A binder for this site on the cyclophilin-type PPIase domain of rat spliceosome-associated protein CWC27 homolog faces a mixed surface. A helix and its neighbouring loops set hydrophobic side chains among charged groups and exposed backbone. Burying hydrocarbon is generally favourable, but a polar group that loses its water needs a new partner.

Target sequence: TNGKVLLKTTAGDIDIELWSKEAPKACRNFIQLCLEAYYDNTIFHRVVPGFIVQGGDPTGTGTGGESVYGAPFKDEFHSRLRFNRRGLVAMANAGPHDNGSQFFFTLGRADELNNKHTIFGKVTGDTVYNMLRLTEVDIDDEERPRNPHRIKSCEV

The starting design, an 87-residue helical minibinder: MLESILSMARDLGFDPEEFLLNLLRRLKIRLGEFKRLRDEGPGMSREDREMVEAMIRRLEMLIEEAKRAIEIVEREIRRTGKRIYGR

Predicted complex (target, then binder):
Amino acid sequence: TNGKVLLKTTAGDIDIELWSKEAPKACRNFIQLCLEAYYDNTIFHRVVPGFIVQGGDPTGTGTGGESVYGAPFKDEFHSRLRFNRRGLVAMANAGPHDNGSQFFFTLGRADELNNKHTIFGKVTGDTVYNMLRLTEVDIDDEERPRNPHRIKSCEV
Amino acid sequence: MLESILSMARDLGFDPEEFLLNLLRRLKIRLGEFKRLRDEGPGMSREDREMVEAMIRRLEMLIEEAKRAIEIVEREIRRTGKRIYGR
Repeated sequence: TNGKVLLKTTAGDIDIELWSKEAPKACRNFIQLCLEAYYDNTIFHRVVPGFIVQGGDPTGTGTGGESVYGAPFKDEFHSRLRFNRRGLVAMANAGPHDNGSQFFFTLGRADELNNKHTIFGKVTGDTVYNMLRLTEVDIDDEERPRNPHRIKSCEV
Repeated sequence: MLESILSMARDLGFDPEEFLLNLLRRLKIRLGEFKRLRDEGPGMSREDREMVEAMIRRLEMLIEEAKRAIEIVEREIRRTGKRIYGR
């Protein structure tokens, strides 16, 4: 069975289907961080309308977060997983094989991200509209929401 | 907790006991960090204090869940006759 995670957020619940066969390390990392309440009370600190919404940094700065493996972990690219639609869930990074805890949702097609970020799941059902509500905030010139939505808790 | 971990272990081929022990270790470290923040931090707002105390309670609950899950996994290993590796 596919893994499932429910993010309970201030914008509503977001239901995520995980693709464990395609991205096993990213999925294990995400599930374990959820089980640890690592994401509890973390904000969606970066919002780029039409492109992505990013979170998963317990410091809230955009520079923090650690993987469960004690070090950054490898990318897991798959030829049939492309940034071709909204509602994909992927790992943020600062370069190759640099995955920590930060993740993002796509808000549309983003081909420039192919082979740069591990896609490990998708937002399912009508909860995609709650994902879109994450962007209904005032955003400053640095793509930071002035009053960001946050993850209240995770259910695995 | 345990059901999700067992399902994932089957799909991904990892040792559920090893996973749970690592999870427990990380939870204990985080609990210590929040307790230090509560006890050694400078004055904090009522909201911040309530959030820190709520997280401490949450982490304590998760630790107990992990301990119970470990006990169940270890009991199941003994009942099925599977060997526990390590020294």

All structures and changes in binding here are computed, and none is measured in the lab. Each variant is built from and compared with the reference, meaning the best design so far. Target residues are always labelled as such, and all others belong to the binder.

## Variant 1: L62Y

Built from the starting design, the L62Y variant is predicted to be much the weaker binder. L62, in helix 3, lightly brushes target L35, E36 and A37, whereas tyrosine rests against target A37. That closer contact does not explain the loss, though a large ring with a polar tip may be hard to accommodate here.

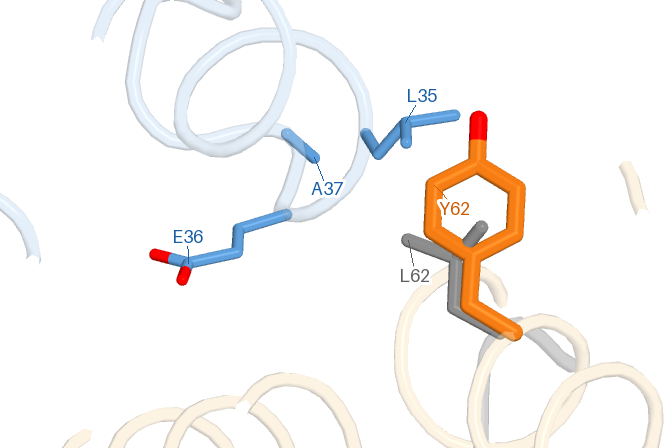
L62Y beside target L35, E36 and A37, with the old side chain in gray, the new one in orange and target residues in blue. These views use one predicted model apiece and draw its polar contacts as dashes; the description keeps to bonds found in a majority of the models.

## Variant 2: R26G+R30V

With R26G+R30V, the design is expected to bind far more loosely. Both arginines project from helix 2. R26 forms a salt bridge with target E36 and lies against target V68, while R30 hydrogen-bonds to the backbone of target E36 and A37 and leans on target Y38. Neither new side chain can supply such polar bonds, and the variant cannot be placed reliably on the target. The two effects are not separated here.

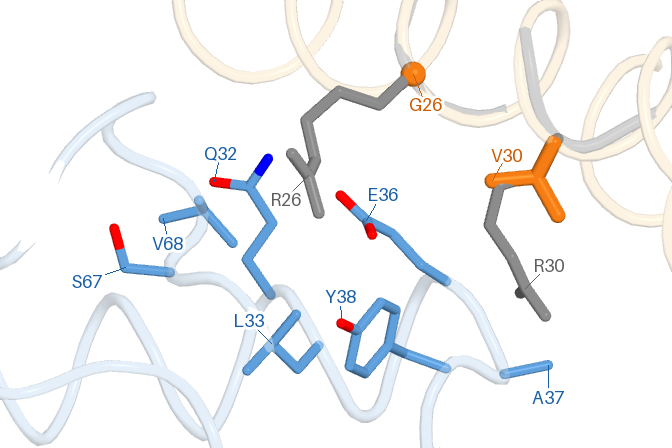
R26G+R30V laid onto the reference pose, near target E36, A37, Y38 and V68.

## Variant 3: R26W

Carrying R26W, the binder forms a modelled interaction far weaker than that of the reference. R30 is still present, yet no dependable binding arrangement emerges. Tryptophan offers ample surface but no charge to pair with target E36, which suggests that bulk cannot stand in for arginine.

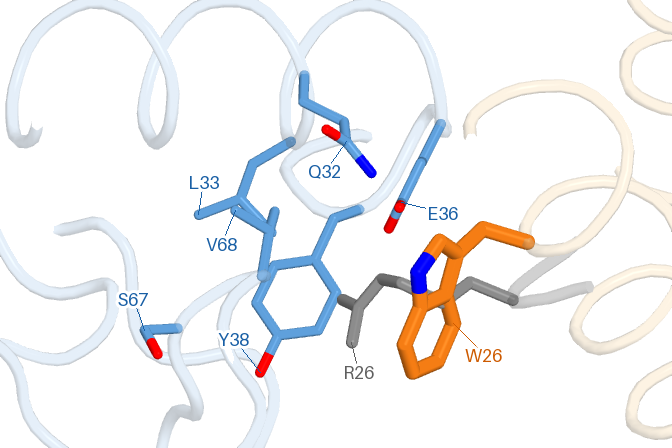
R26W with target E36, S67 and V68.

## Variant 4: R26Y

Owing to R26Y, the complex is predicted to weaken greatly. Its geometry is again uncertain, so no new contacts can be assigned. Tyrosine can donate a hydrogen bond, but a neutral hydroxyl on a rigid ring is probably a poor substitute for the flexible cation that reaches target E36.

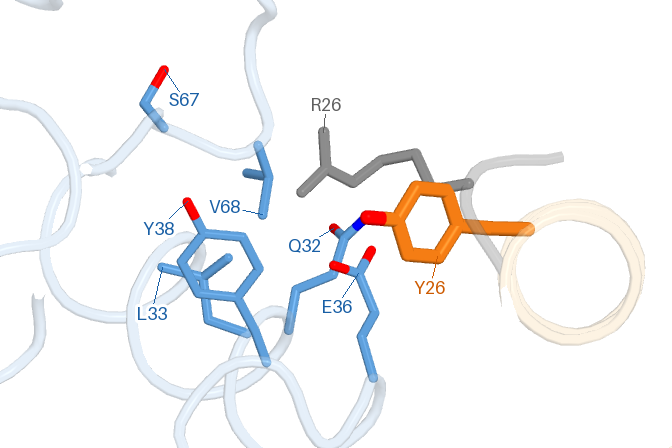
R26Y near target E36, Y38 and V68.

## Variant 5: M1F

If we introduce M1F, predicted binding holds about steady. M1, at the start of the chain, only grazes target L35, and phenylalanine makes fuller contact with it. A mobile chain end may gain little from such packing. The starting design remains the reference.

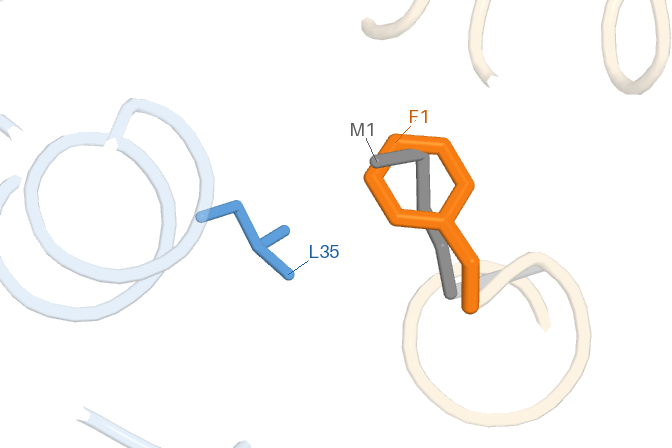
M1F next to target L35.

## Variant 6: R26E

The R26E variant is computed to bind far more weakly than the reference. The salt-bridge partner of target E36 becomes another carboxylate, and the binder has no reliable placement. Repulsion is plausible, although the neutral replacements suggest that losing arginine is already costly.

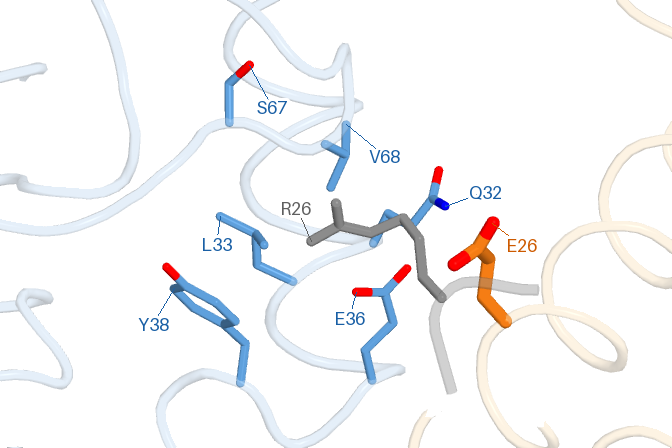
R26E with target Q32, E36 and V68.

## Variant 7: S4V

With S4V, the design is predicted to bind more tightly. In helix 1, serine's hydrogen bond to the backbone of target V156 gives way to nonpolar contact with that residue. An exposed hydrogen bond competes with water, so the trade may be favourable. Gains elsewhere could also contribute: M8 meets target R28, L23 meets target Q32, and R26 bonds to the backbone of target S67. This variant becomes the reference.

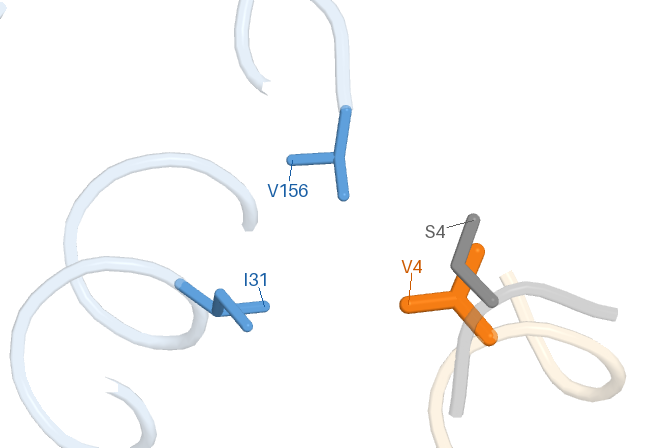
S4V beside target I31 and V156.

## Variant 8: L12Q+L62H

Carrying L12Q+L62H, the binder has a much weaker predicted interaction. In helix 1, L12 covers target S20 and P24, while glutamine contacts target P24 and R28 and hydrogen-bonds to the proline's backbone. L62 rests on target E36 in this reference, but histidine only skims the surface nearby.

M1 and V4 gain contacts, yet L23 loses target Q32 and R26 loses target S67 and V68. Polar groups may suit the leucine sites poorly, but neither replacement can be blamed alone.

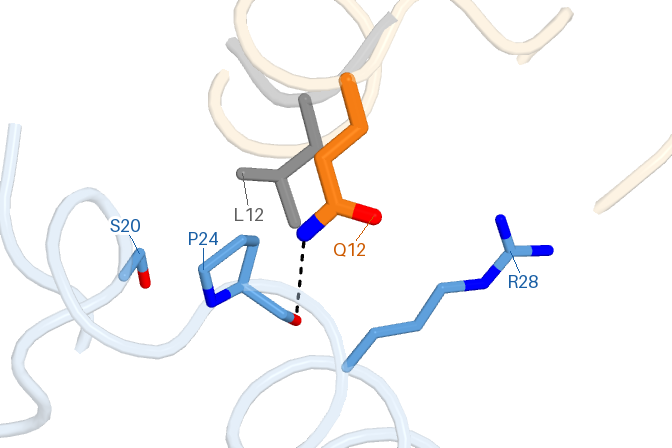
L12Q with target S20, P24 and R28.

## Variant 9: F19Y+R30M

Owing to F19Y+R30M, the modelled complex weakens sharply. At position 19 in helix 2, tyrosine keeps phenylalanine's contacts with target R28 and Q32 and adds a hydrogen bond to the latter's backbone. Methionine still meets target Y38 but lacks R30's bonds to the backbone of target E36 and A37, and L62 also loses target E36. The missing arginine bonds are a likely cause, though no variant isolates them.

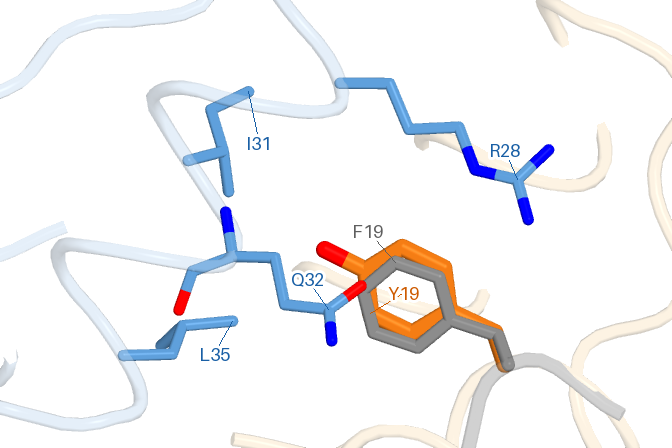
F19Y among target R28, I31, Q32 and L35.

## Variant 10: D11N

If we introduce D11N, we see essentially unchanged computed binding. Aspartate and asparagine at this helix 1 position both make only glancing contact with target T1, so the charge seems to matter little. The replacement is not kept.

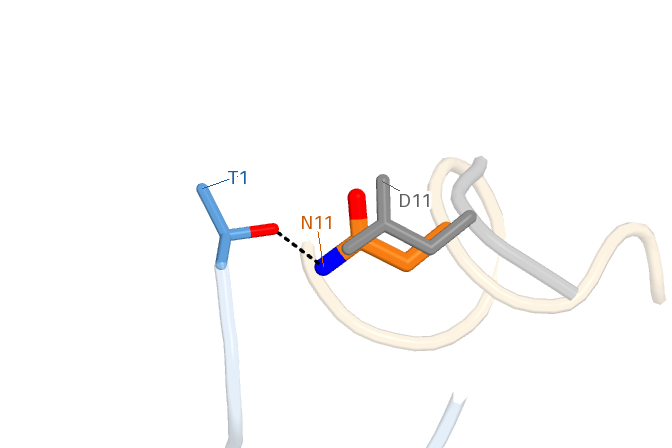
D11N near target T1.

## Variant 11: R26N

The R26N variant is expected to be a much weaker binder than the reference. Asparagine still touches target E36 and hydrogen-bonds to it, but the salt bridge and the contacts with target S67 and V68 disappear. Elsewhere, N22 gains a hydrogen bond to target Q32 and L62 loses target E36. A short neutral amide apparently cannot replace arginine's charge and reach.

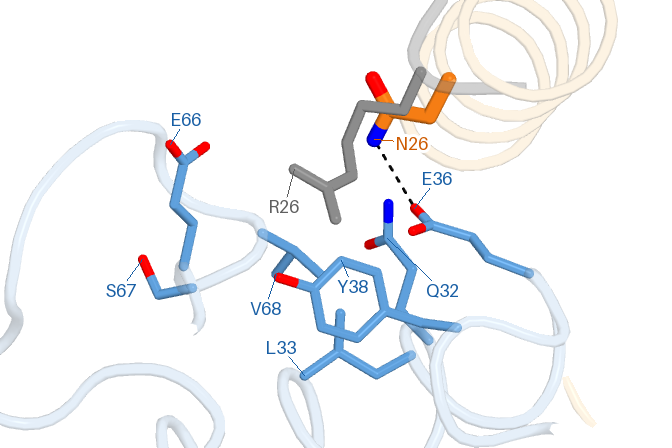
R26N with target E36, S67 and V68.

## Variant 12: R58F

With R58F, predicted binding is far looser. Both side chains lie against target A37 from helix 3, so the immediate contacts do not explain the result. R58 does pair with target D40 in the starting design, however, hinting that positive charge is useful here even when no salt bridge is modelled.

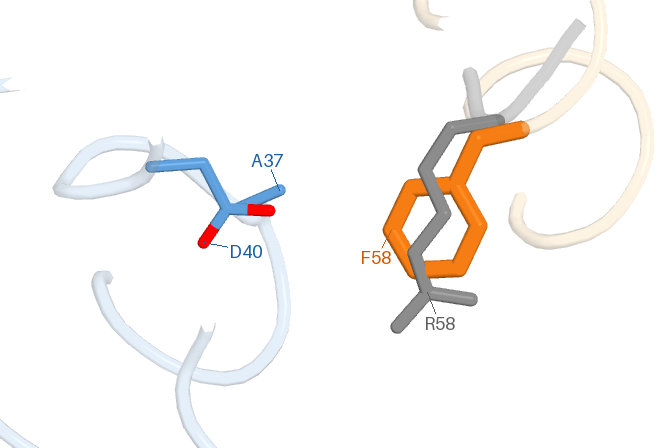
R58F beside target A37 and D40.

## Variant 13: L23M

Carrying L23M, the binder forms a stronger predicted interaction than the reference does. In helix 2, leucine contacts target Q32, L35 and E36, while methionine contacts target Q32 and E36. No added contact accounts for the gain, but an unbranched, flexible chain may settle more comfortably against the target helix. The reference now carries S4V+L23M.

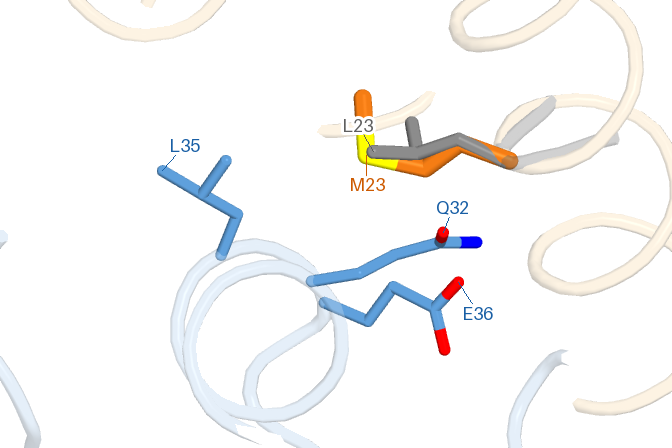
L23M with target Q32, L35 and E36.

## Variant 14: F19I+R58K

Owing to F19I+R58K, the complex is predicted to strengthen. F19 lies across target R28, Q32 and L35, whereas isoleucine hardly reaches the first two. Lysine retains the salt bridge to target D40 that R58 makes in this reference, and adds contact with target A37. Lysine may fit better, or the smaller residue at 19 may ease crowding, but we cannot tell which. Both replacements join the reference.

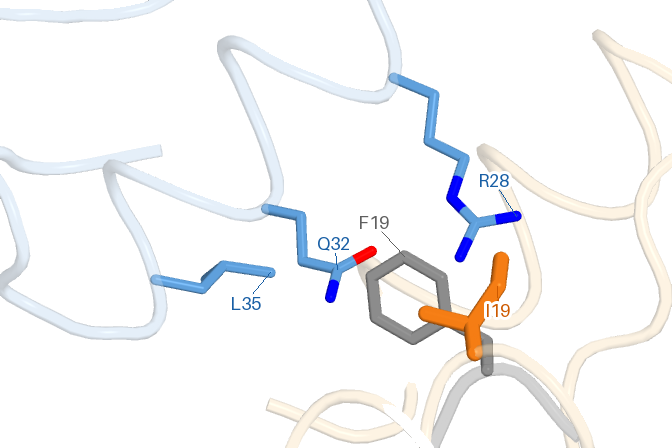
F19I near target R28, Q32 and L35.

## Variant 15: N22Y

If we introduce N22Y, we see looser predicted binding. N22, in helix 2, hydrogen-bonds to the backbone of target V68, while tyrosine merely brushes target V68, Y69 and G70. I19 gains contact with target R28, but E18 loses its salt bridge to it. The small amide seems better matched to this loop's backbone.

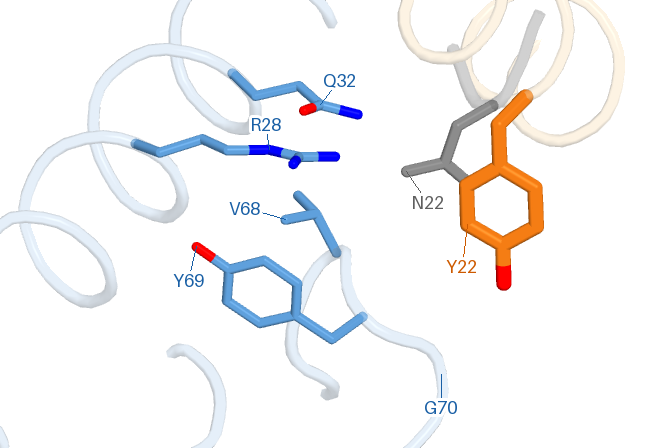
N22Y beside target V68, Y69 and G70.

## Variant 16: I19N+R26I

The I19N+R26I variant is computed to be the weaker binder. Asparagine turns marginal contacts with target R28 and Q32 into hydrogen bonds. Isoleucine at 26 only grazes target E36, giving up the salt bridge and the contacts with target S67 and V68. M55 gains target A37, but L12 loses target S20, and the polar links from E18 and N22 break. The decline is milder than with earlier R26 replacements, perhaps because N19 compensates, although the reference also differs.

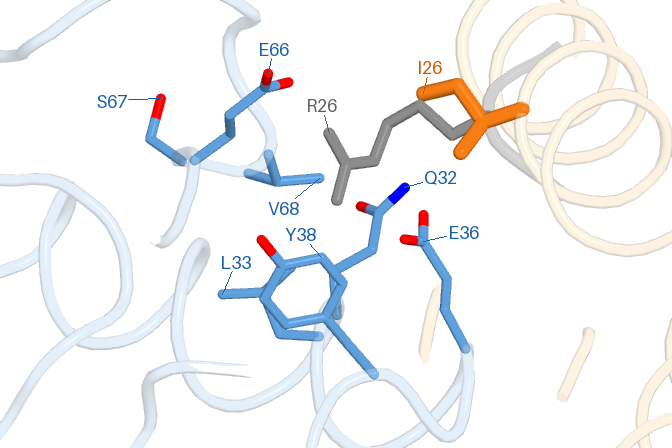
R26I with target E36, S67 and V68.

## Variant 17: L27R+K58S

With L27R+K58S, the design is expected to bind much more loosely. In helix 2, arginine keeps L27's contact with target E36 and adds a hydrogen bond to the backbone of target L35. Serine makes no lasting contact, abandoning target A37 and D40, and L62 loses target E36. Losing the cation at 58 would fit the R58F result, but L27R may share the cost.

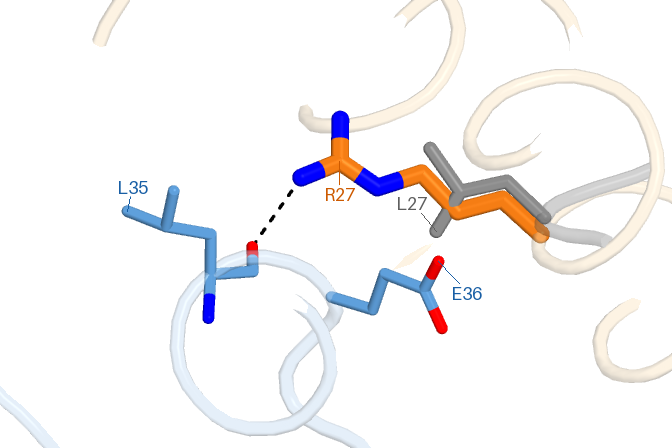
L27R next to target L35 and E36.

## Variant 18: I19V

Carrying I19V, the binder forms a predicted interaction that roughly matches that of the reference. Both side chains sit at the limit of contact with target R28 and Q32, so removing one carbon probably changes little. The reference stays as it is.

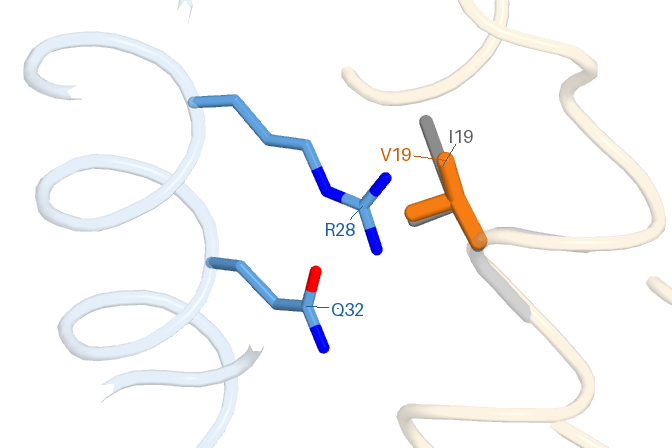
I19V near target R28 and Q32.

## The design and its interface

The best design overall is variant 14, which carries S4V+F19I+L23M+R58K. It is predicted to bind far better than the starting design, and its interface is modelled with confidence.

Final sequence: MLEVILSMARDLGFDPEEILLNMLRRLKIRLGEFKRLRDEGPGMSREDREMVEAMIRKLEMLIEEAKRAIEIVEREIRRTGKRIYGR

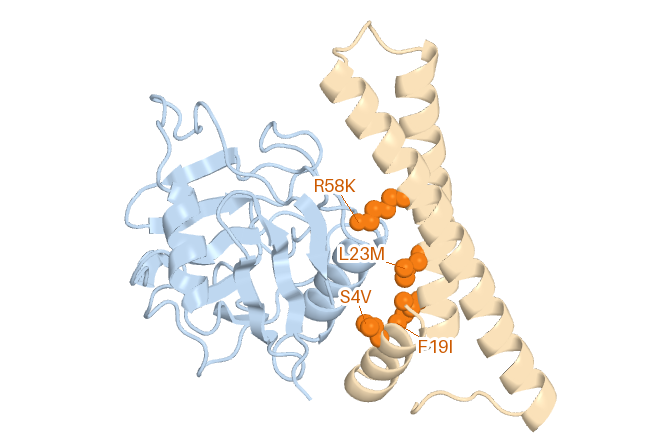
The whole final complex, with the target in pale blue, the binder in pale orange and the side chains that differ from the start as orange spheres.

The predictions favor long, positively charged side chains facing the target from E36 to D40. The clearest case is R26, which pairs with target E36 while reaching target S67 and V68. Position 58 appears to want a cation near target D40. R30 supplies hydrogen bonds to the target backbone, although it is tested only in paired replacements. N22 at the backbone of target V68 and E18 at target R28 complete the polar network.

Around that network, the predictions favor nonpolar side chains of moderate size: valine at 4, methionine at 23, leucine at 62 and, less certainly, leucine at 12 and 27. I5, M8, F14 and M51 add contacts whose importance is untested. Position 19 accepts isoleucine or valine, and positions 1 and 11 tolerate the replacements tried. The changes to avoid are replacing R26, removing the charge at 58, and putting a bulky ring at 22 or 62. An added hydrogen bond is also a poor reason to accept a variant that gives up the existing salt bridges or backbone bonds around target E36 and D40.